# Shaping a minibinder against a bacterial methyltransferase

An isoleucine on a surface loop gave this site its character, offering both a branched hydrophobic side chain and a backbone open to hydrogen bonding. It lay beside a helix in the target, methylated-DNA--protein-cysteine methyltransferase from Cardiobacteriaceae.

Target sequence: MSIYTQTYTSPVGELLLGEYNYQLCLCDWHNRPKHNAFIKRLSERAQQSIINQDTLLLQHVRQQLEEYFTGKRHKFILPLRPIGTAFQQQVWQALRYIDYGKTSYYQQIAYNIERPNAIRAVANAIAANPLAIIIPCHRIIAKNGQLQGFAGGINTKEQLLNLEQQYCAS

Starting minibinder, 69 residues: MKKLEKYGYILVRKRKDDPDKIDIMVGPSEGEVTIEKSGDNVIAANVKPKNKKELEKEVKKLVKEIKKQ

The binder laid its strands across the target helix, from Leu56 to Glu67, and reached the target loops around Tyr22 and Ile77. Each step made one or two substitutions in the current lead, the best binder up to that point. All structures and outcomes were computed predictions, not laboratory measurements.

## Step 1: Leu11 to Asn

Leu11, on the binder's first strand, rested against target Leu56 and His60. The predicted effect of asparagine was negative. Asn11 only grazed His60, the binder shifted, and its Tyr9 traded a hydrogen bond to the target Ile77 backbone for one to His60. A small polar group probably covered this patch of helix poorly.

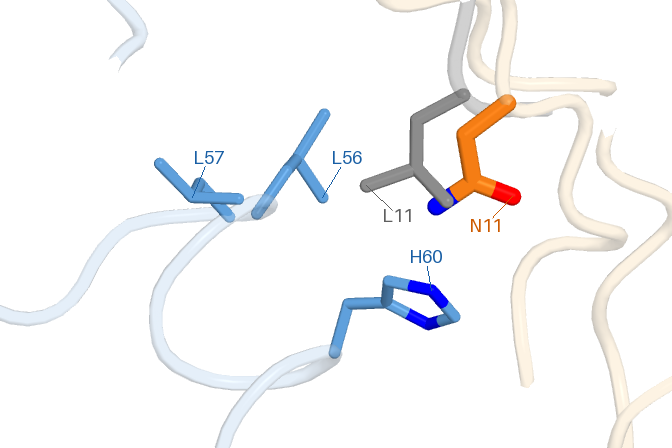
Leu11 to Asn, with the old side chain in gray, the new one in orange, and target Leu56, Leu57 and His60 in blue. Here and below, any dashes link polar atoms that lie close in one sampled model; the text follows the consensus of the predictions, so the two can differ.

## Step 2: Arg13 to Lys

Further along that strand, Arg13 lay against target Leu56 and hydrogen-bonded to Gln59. Lysine had a positive predicted effect and entered the current lead. It made the same interactions as arginine, so the contacts did not explain the gain.

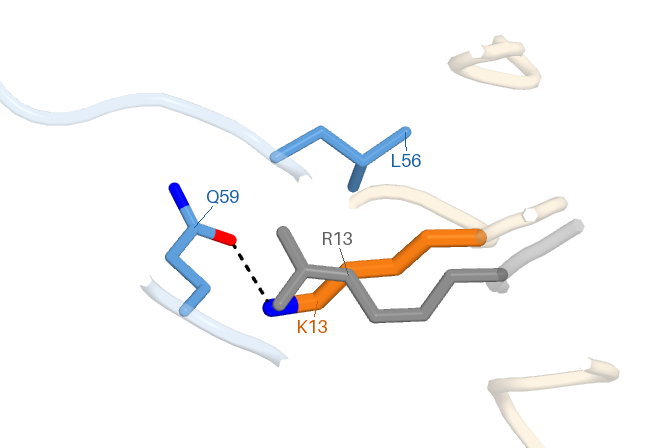
Arg13 to Lys beside target Leu56 and Gln59.

## Step 3: Gly27 to Arg

Gly27, on the second strand, just brushed target Tyr22. With arginine there, the predicted effect was strongly negative, and the binder could not be placed with confidence. Glycine has no side chain, and the position may have lacked room for a long, charged one.

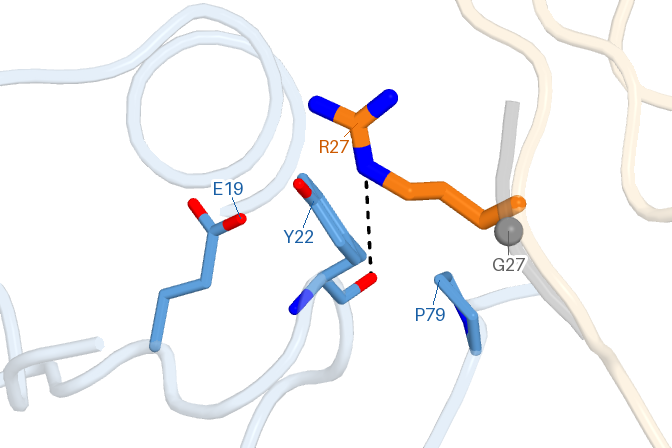
Gly27 to Arg with target Glu19, Tyr22 and Pro79.

## Step 4: Glu30 to Trp

From a binder loop, Glu30 formed a salt bridge with target Arg96. The predicted effect of tryptophan was strongly negative, and no reliable binding arrangement emerged. Losing the charge pair, adding a bulky ring, or both could have been responsible.

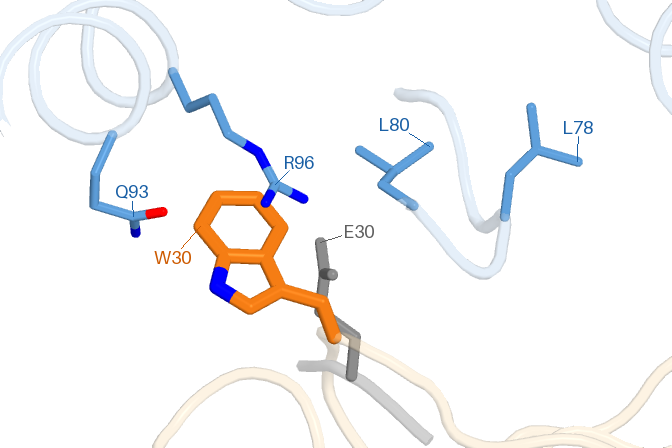
Glu30 to Trp, overlaid on the earlier pose, near target Leu78, Leu80, Gln93 and Arg96.

## Step 5: Gly8 to Phe

Gly8, on the first strand, had no consistent contact with the target. The predicted effect was positive, and Phe8 was carried forward. The ring found no lasting target partner either, but binder Tyr9 now leaned on target His60, and the backbone of binder Pro28 hydrogen-bonded to target Gln23. Phenylalanine suits strands better than glycine does, so it may have helped by steadying the sheet.

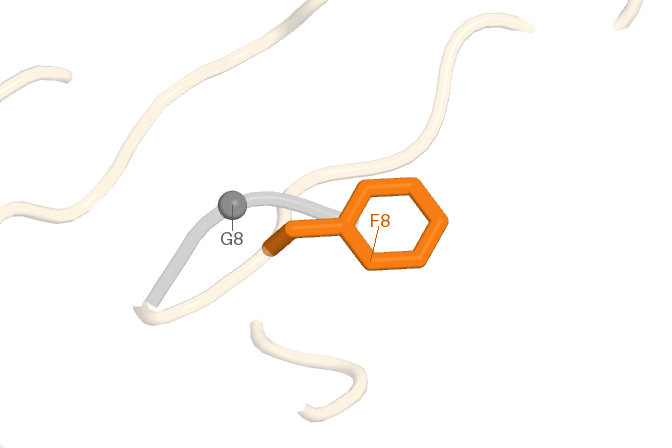
Gly8 to Phe, with no target residue near enough to be drawn.

## Step 6: Ile24 to Ser

Ile24, on the second strand, made only glancing contact with target Leu56. The predicted effect of serine was neutral, and the current lead kept isoleucine. Ser24 touched Leu56 just as lightly, suggesting that this side chain contributed little to the interface.

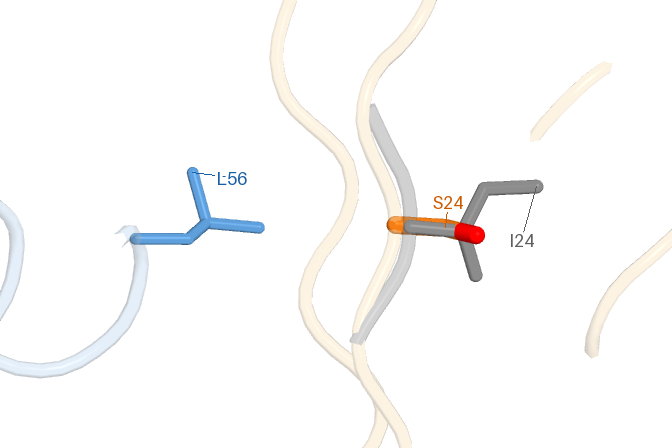
Ile24 to Ser near target Leu56.

## Step 7: Pro28 to Lys

On the same strand, Pro28 sat against target Gln23 and hydrogen-bonded to it through the backbone. Lysine left the prediction essentially unchanged and was not adopted. The packing disappeared while the hydrogen bond survived, so the backbone may have mattered more than the ring.

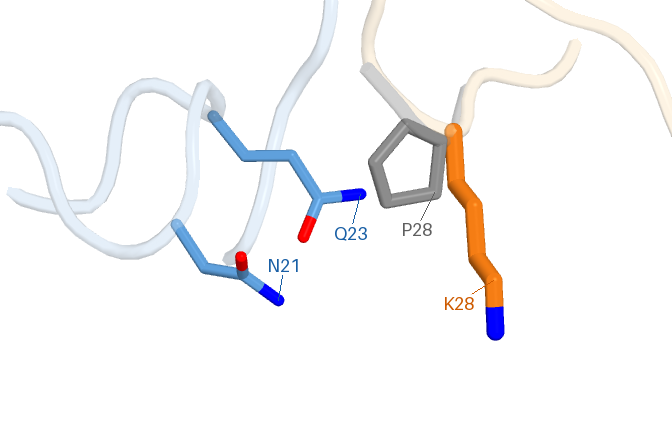
Pro28 to Lys beside target Asn21 and Gln23.

## Step 8: Pro28 to Lys and Ile66 to Leu

The substitution of Pro28, the partner of target Gln23, was repeated alongside one at Ile66, a binder helix residue with no regular target contact. Together they had a neutral predicted effect, and neither was kept. Lys28 again retained only the backbone hydrogen bond, and Leu66 stayed out of the interface.

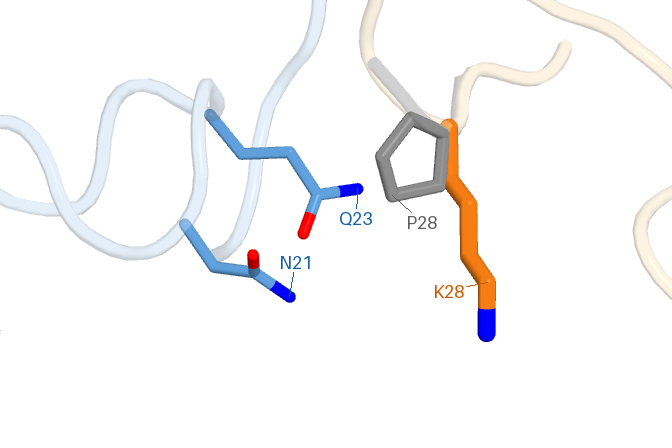
Pro28 to Lys, one of the paired substitutions, with target Asn21 and Gln23.

## Step 9: Leu11 to Lys and Glu30 to Phe

Binder Leu11 covered target Leu56 and His60, while binder Glu30 paired with target Arg96. Replacing both had a strongly negative predicted effect and left the binder's placement uncertain. A charge had entered a hydrophobic contact and a ring had replaced a salt bridge partner, and either might have done the damage.

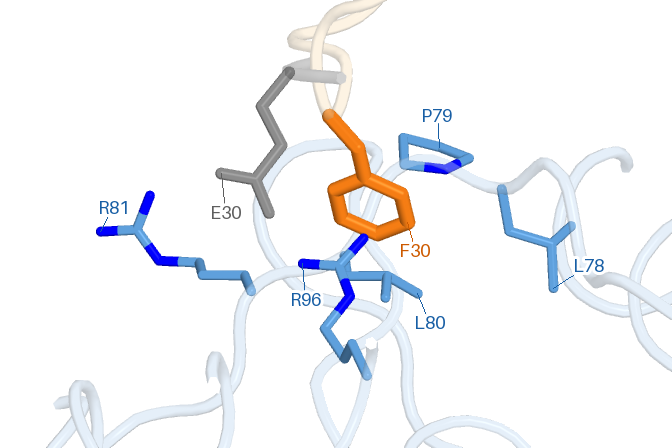
Glu30 to Phe, overlaid on the earlier pose, with target Leu78, Pro79, Leu80, Arg81 and Arg96.

## Step 10: Glu30 to Asp and Glu36 to Arg

Both binder glutamates made salt bridges, Glu30 with target Arg96 and Glu36, on the third strand, with target Arg73. Glu36 also lay against target Ile77. The predicted effect was strongly negative. Asp30 preserved its bridge, but Arg36 lost its hold on the target, and binder Ile35 replaced Thr34 against Ile77. Repulsion between Arg36 and Arg73 was a plausible cause, although neither substitution was tried alone.

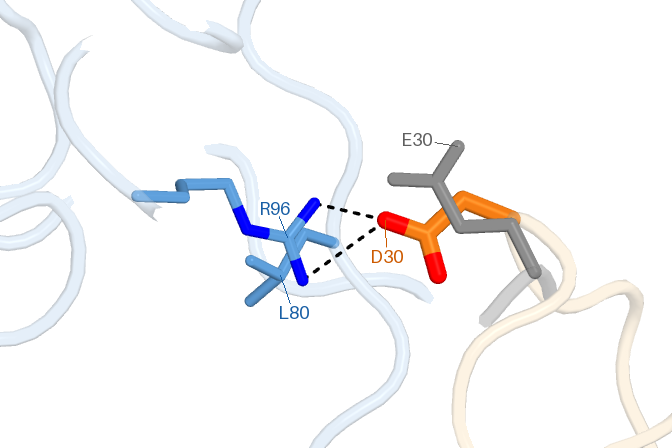
Glu30 to Asp near target Leu80 and Arg96.

## Step 11: Glu30 to Ile and Val42 to Thr

Glu30, the partner of target Arg96, changed together with Val42, a fourth-strand residue that skimmed target His60. For this pair the predicted effect was negative. Ile30 scarcely reached Arg96, while Thr42 skimmed His60 as before. The missing salt bridge offered one explanation, but threonine could also have contributed.

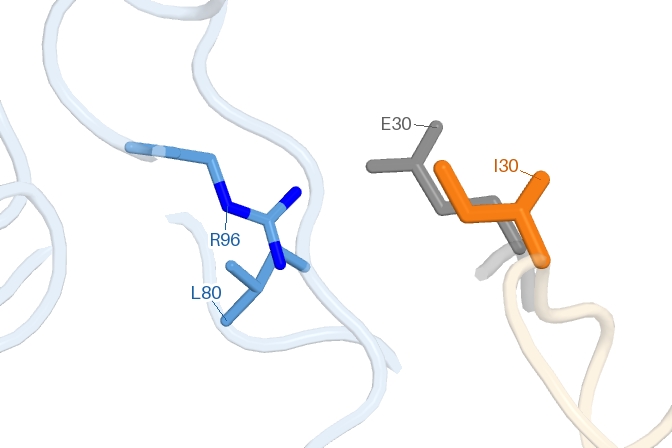
Glu30 to Ile near target Leu80 and Arg96.

## Step 12: Asn46 to Ile and Gln69 to Leu

Neither Asn46, on the fourth strand, nor Gln69, at the binder's end, had a persistent target contact. The predicted effect was positive, and both substitutions joined the current lead. Ile46 settled against target Ile77, whereas Leu69 remained unengaged. Binder Ser38 picked up a hydrogen bond to target Glu67, and binder Tyr9 came off target His60. The new hydrophobic contact was a likely contributor, though the pairing left the credit unresolved.

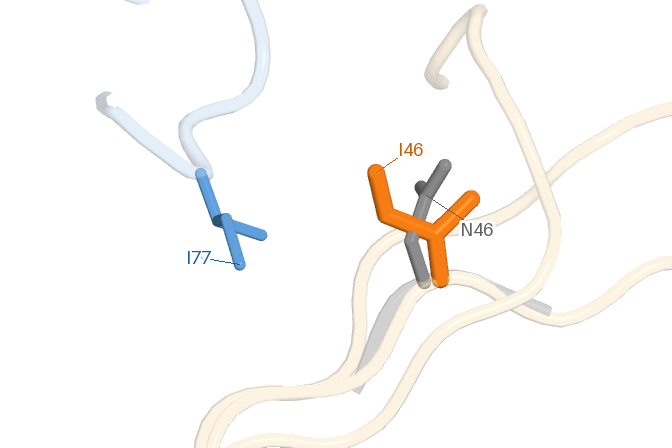
Asn46 to Ile beside target Ile77.

## Step 13: Leu11 to Met

Binder Leu11 still rested on target Leu56 and His60. Methionine produced a negative predicted effect. It reached both partners, and hydrogen bonds to target Gln63 and Gln64 appeared elsewhere, but binder Lys13 lost its packing against Leu56. Hydrophobicity alone seemed insufficient, and leucine's branched shape probably fitted better.

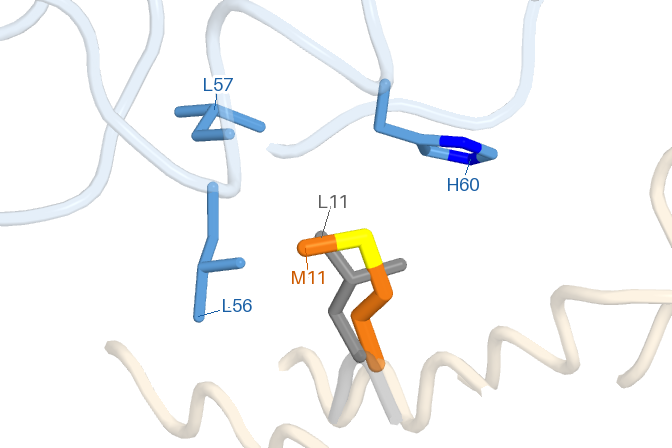
Leu11 to Met with target Leu56, Leu57 and His60.

## Step 14: Met25 to Ile and Ala44 to Phe

Met25, on the second strand, nestled against target Tyr22 and Leu57, and Ala44, on the fourth, lightly touched target His60. The predicted effect proved strongly negative. Ile25 added target Leu56 to its partners and Phe44 pressed on His60 and Ile77, yet binder Tyr9 lost its hydrogen bond to the Ile77 backbone. The extra packing may have come at the cost of a more valuable interaction, though neither substitution could be singled out.

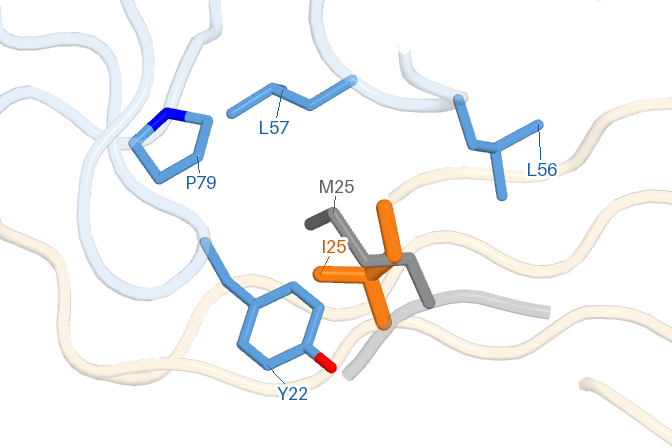
Met25 to Ile among target Tyr22, Leu56, Leu57 and Pro79.

## Step 15: Tyr9 to Leu and Ser29 to Ala

Tyr9, on the first strand, hydrogen-bonded to the target Ile77 backbone and lay along Ile77, Leu78 and Pro79. Ser29, in a binder loop, grazed target Gln23 and Pro79. The joint predicted effect was strongly negative. Leu9 held only Pro79, Ala29 merely brushed that residue, and binder Ser38 lost its bond to target Glu67. Leucine lacks tyrosine's reach and hydroxyl, which probably mattered, although alanine may have shared the blame.

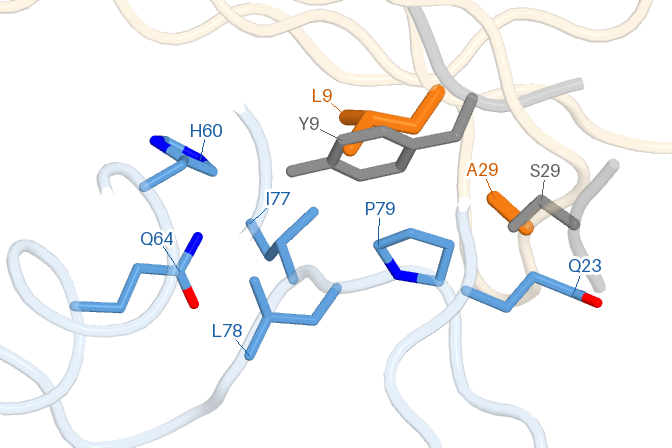
Tyr9 to Leu and Ser29 to Ala with target Gln23, His60, Gln64, Ile77, Leu78 and Pro79.

## Step 16: Ile24 to Phe

Binder Ile24 was still at the fringe of target Leu56. Phenylalanine had no appreciable predicted effect and was not retained. Its contact remained marginal, as serine's had, suggesting that the interface was indifferent to size here.

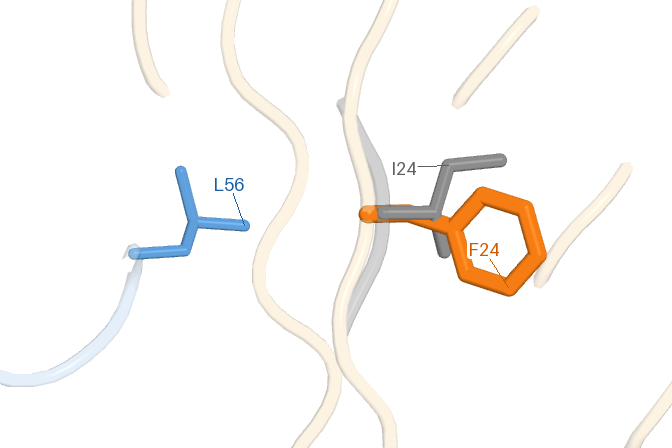
Ile24 to Phe near target Leu56.

## Step 17: Val42 to Ile

Binder Val42 made faint contact with target His60 and Gln63. The predicted effect of the larger isoleucine was negative. Those contacts stayed faint, and binder Ala44 now sat against His60, so the interface offered no clear reason for the loss.

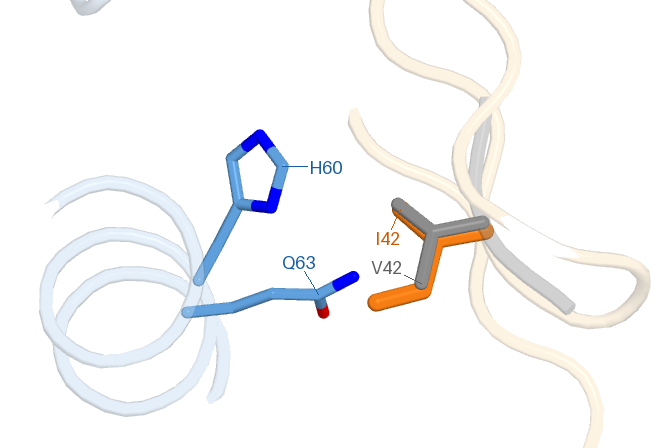
Val42 to Ile near target His60 and Gln63.

## Step 18: Ser29 to Met

In its binder loop, Ser29 only skirted target Gln23 and Pro79. Methionine brought a strongly negative predicted effect. It made firmer contact with Pro79, but packing was lost between binder Pro28 and target Gln23, and between binder Glu36 and target Ile77. Accommodating the longer side chain may have disturbed the binder's seating.

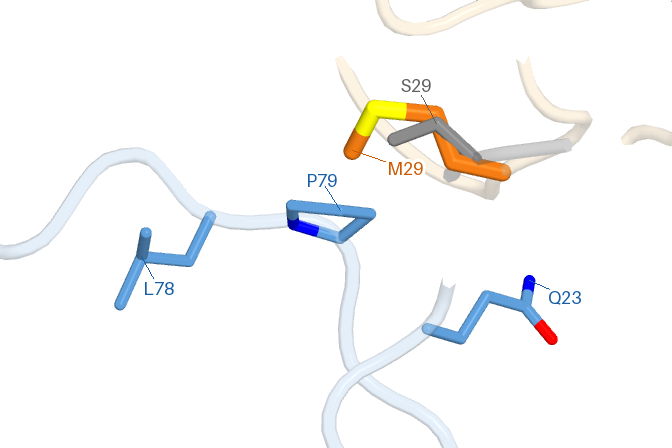
Ser29 to Met with target Gln23, Leu78 and Pro79.

## Step 19: Glu36 to Ile

Binder Glu36 paired with target Arg73 and rested on target Ile77. The predicted effect was neutral, and the current lead kept glutamate. Ile36 gave up the salt bridge but stayed against Ile77, and binder Tyr9 regained target His60. The bridge therefore seemed dispensable when hydrophobic contact remained, whereas arginine had supplied neither.

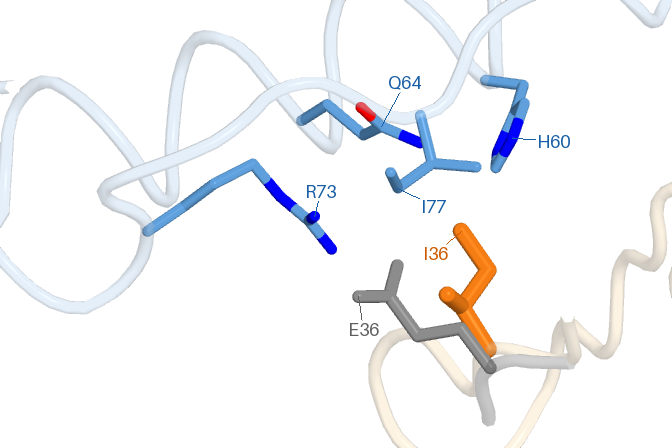
Glu36 to Ile with target His60, Gln64, Arg73 and Ile77.

## The final design

The best design came from step 12 and carried Gly8 to Phe, Arg13 to Lys, Asn46 to Ile and Gln69 to Leu. Relative to the start, their combined predicted effect was strongly positive, and the interface was modelled with confidence.

Final sequence: MKKLEKYFYILVKKRKDDPDKIDIMVGPSEGEVTIEKSGDNVIAAIVKPKNKKELEKEVKKLVKEIKKL

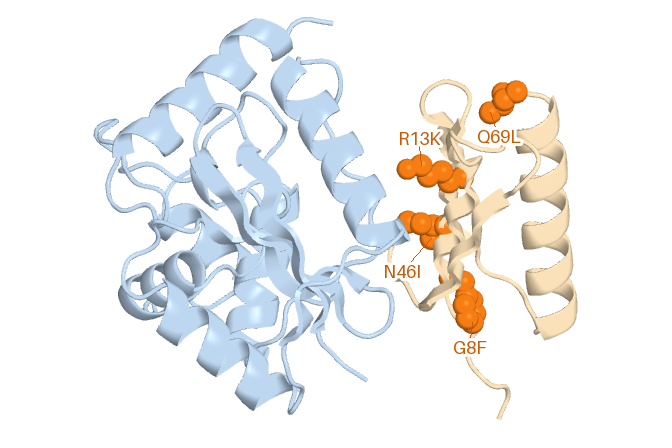
The final complex, with the target in pale blue, the binder in pale orange, and side chains that differ from the start as orange spheres.

## What this target wanted from a binder

At the target's Ile77 loop, the predictions favored tyrosine at binder position 9, with its ring along the loop and a hydrogen bond to the backbone. Every variant that lost this bond fared worse, though other things changed too. Binder Ile46, gained as part of a pair, added cover for Ile77, and position 36 accepted glutamate or isoleucine.

Along the target helix, the predictions favored leucine at binder position 11 and lysine over arginine at 13. Binder Asp23, Met25 and Ser38 completed that face, meeting target Leu56, Leu57 and Glu67 respectively. Elsewhere in the binder, phenylalanine was preferred to glycine at 8, and an acidic residue at 30 appeared to suit target Arg96. Positions 24 and 28 tolerated the substitutions tried.

The predictions disfavored asparagine or methionine at binder position 11 and the larger side chains tried at 27, 29, 30 and 42. Arginine at 36 and phenylalanine at 44 were also suspect, though seen only in pairs. Added packing was no guarantee of a better prediction, particularly when it came with the loss of existing interactions with target Ile77.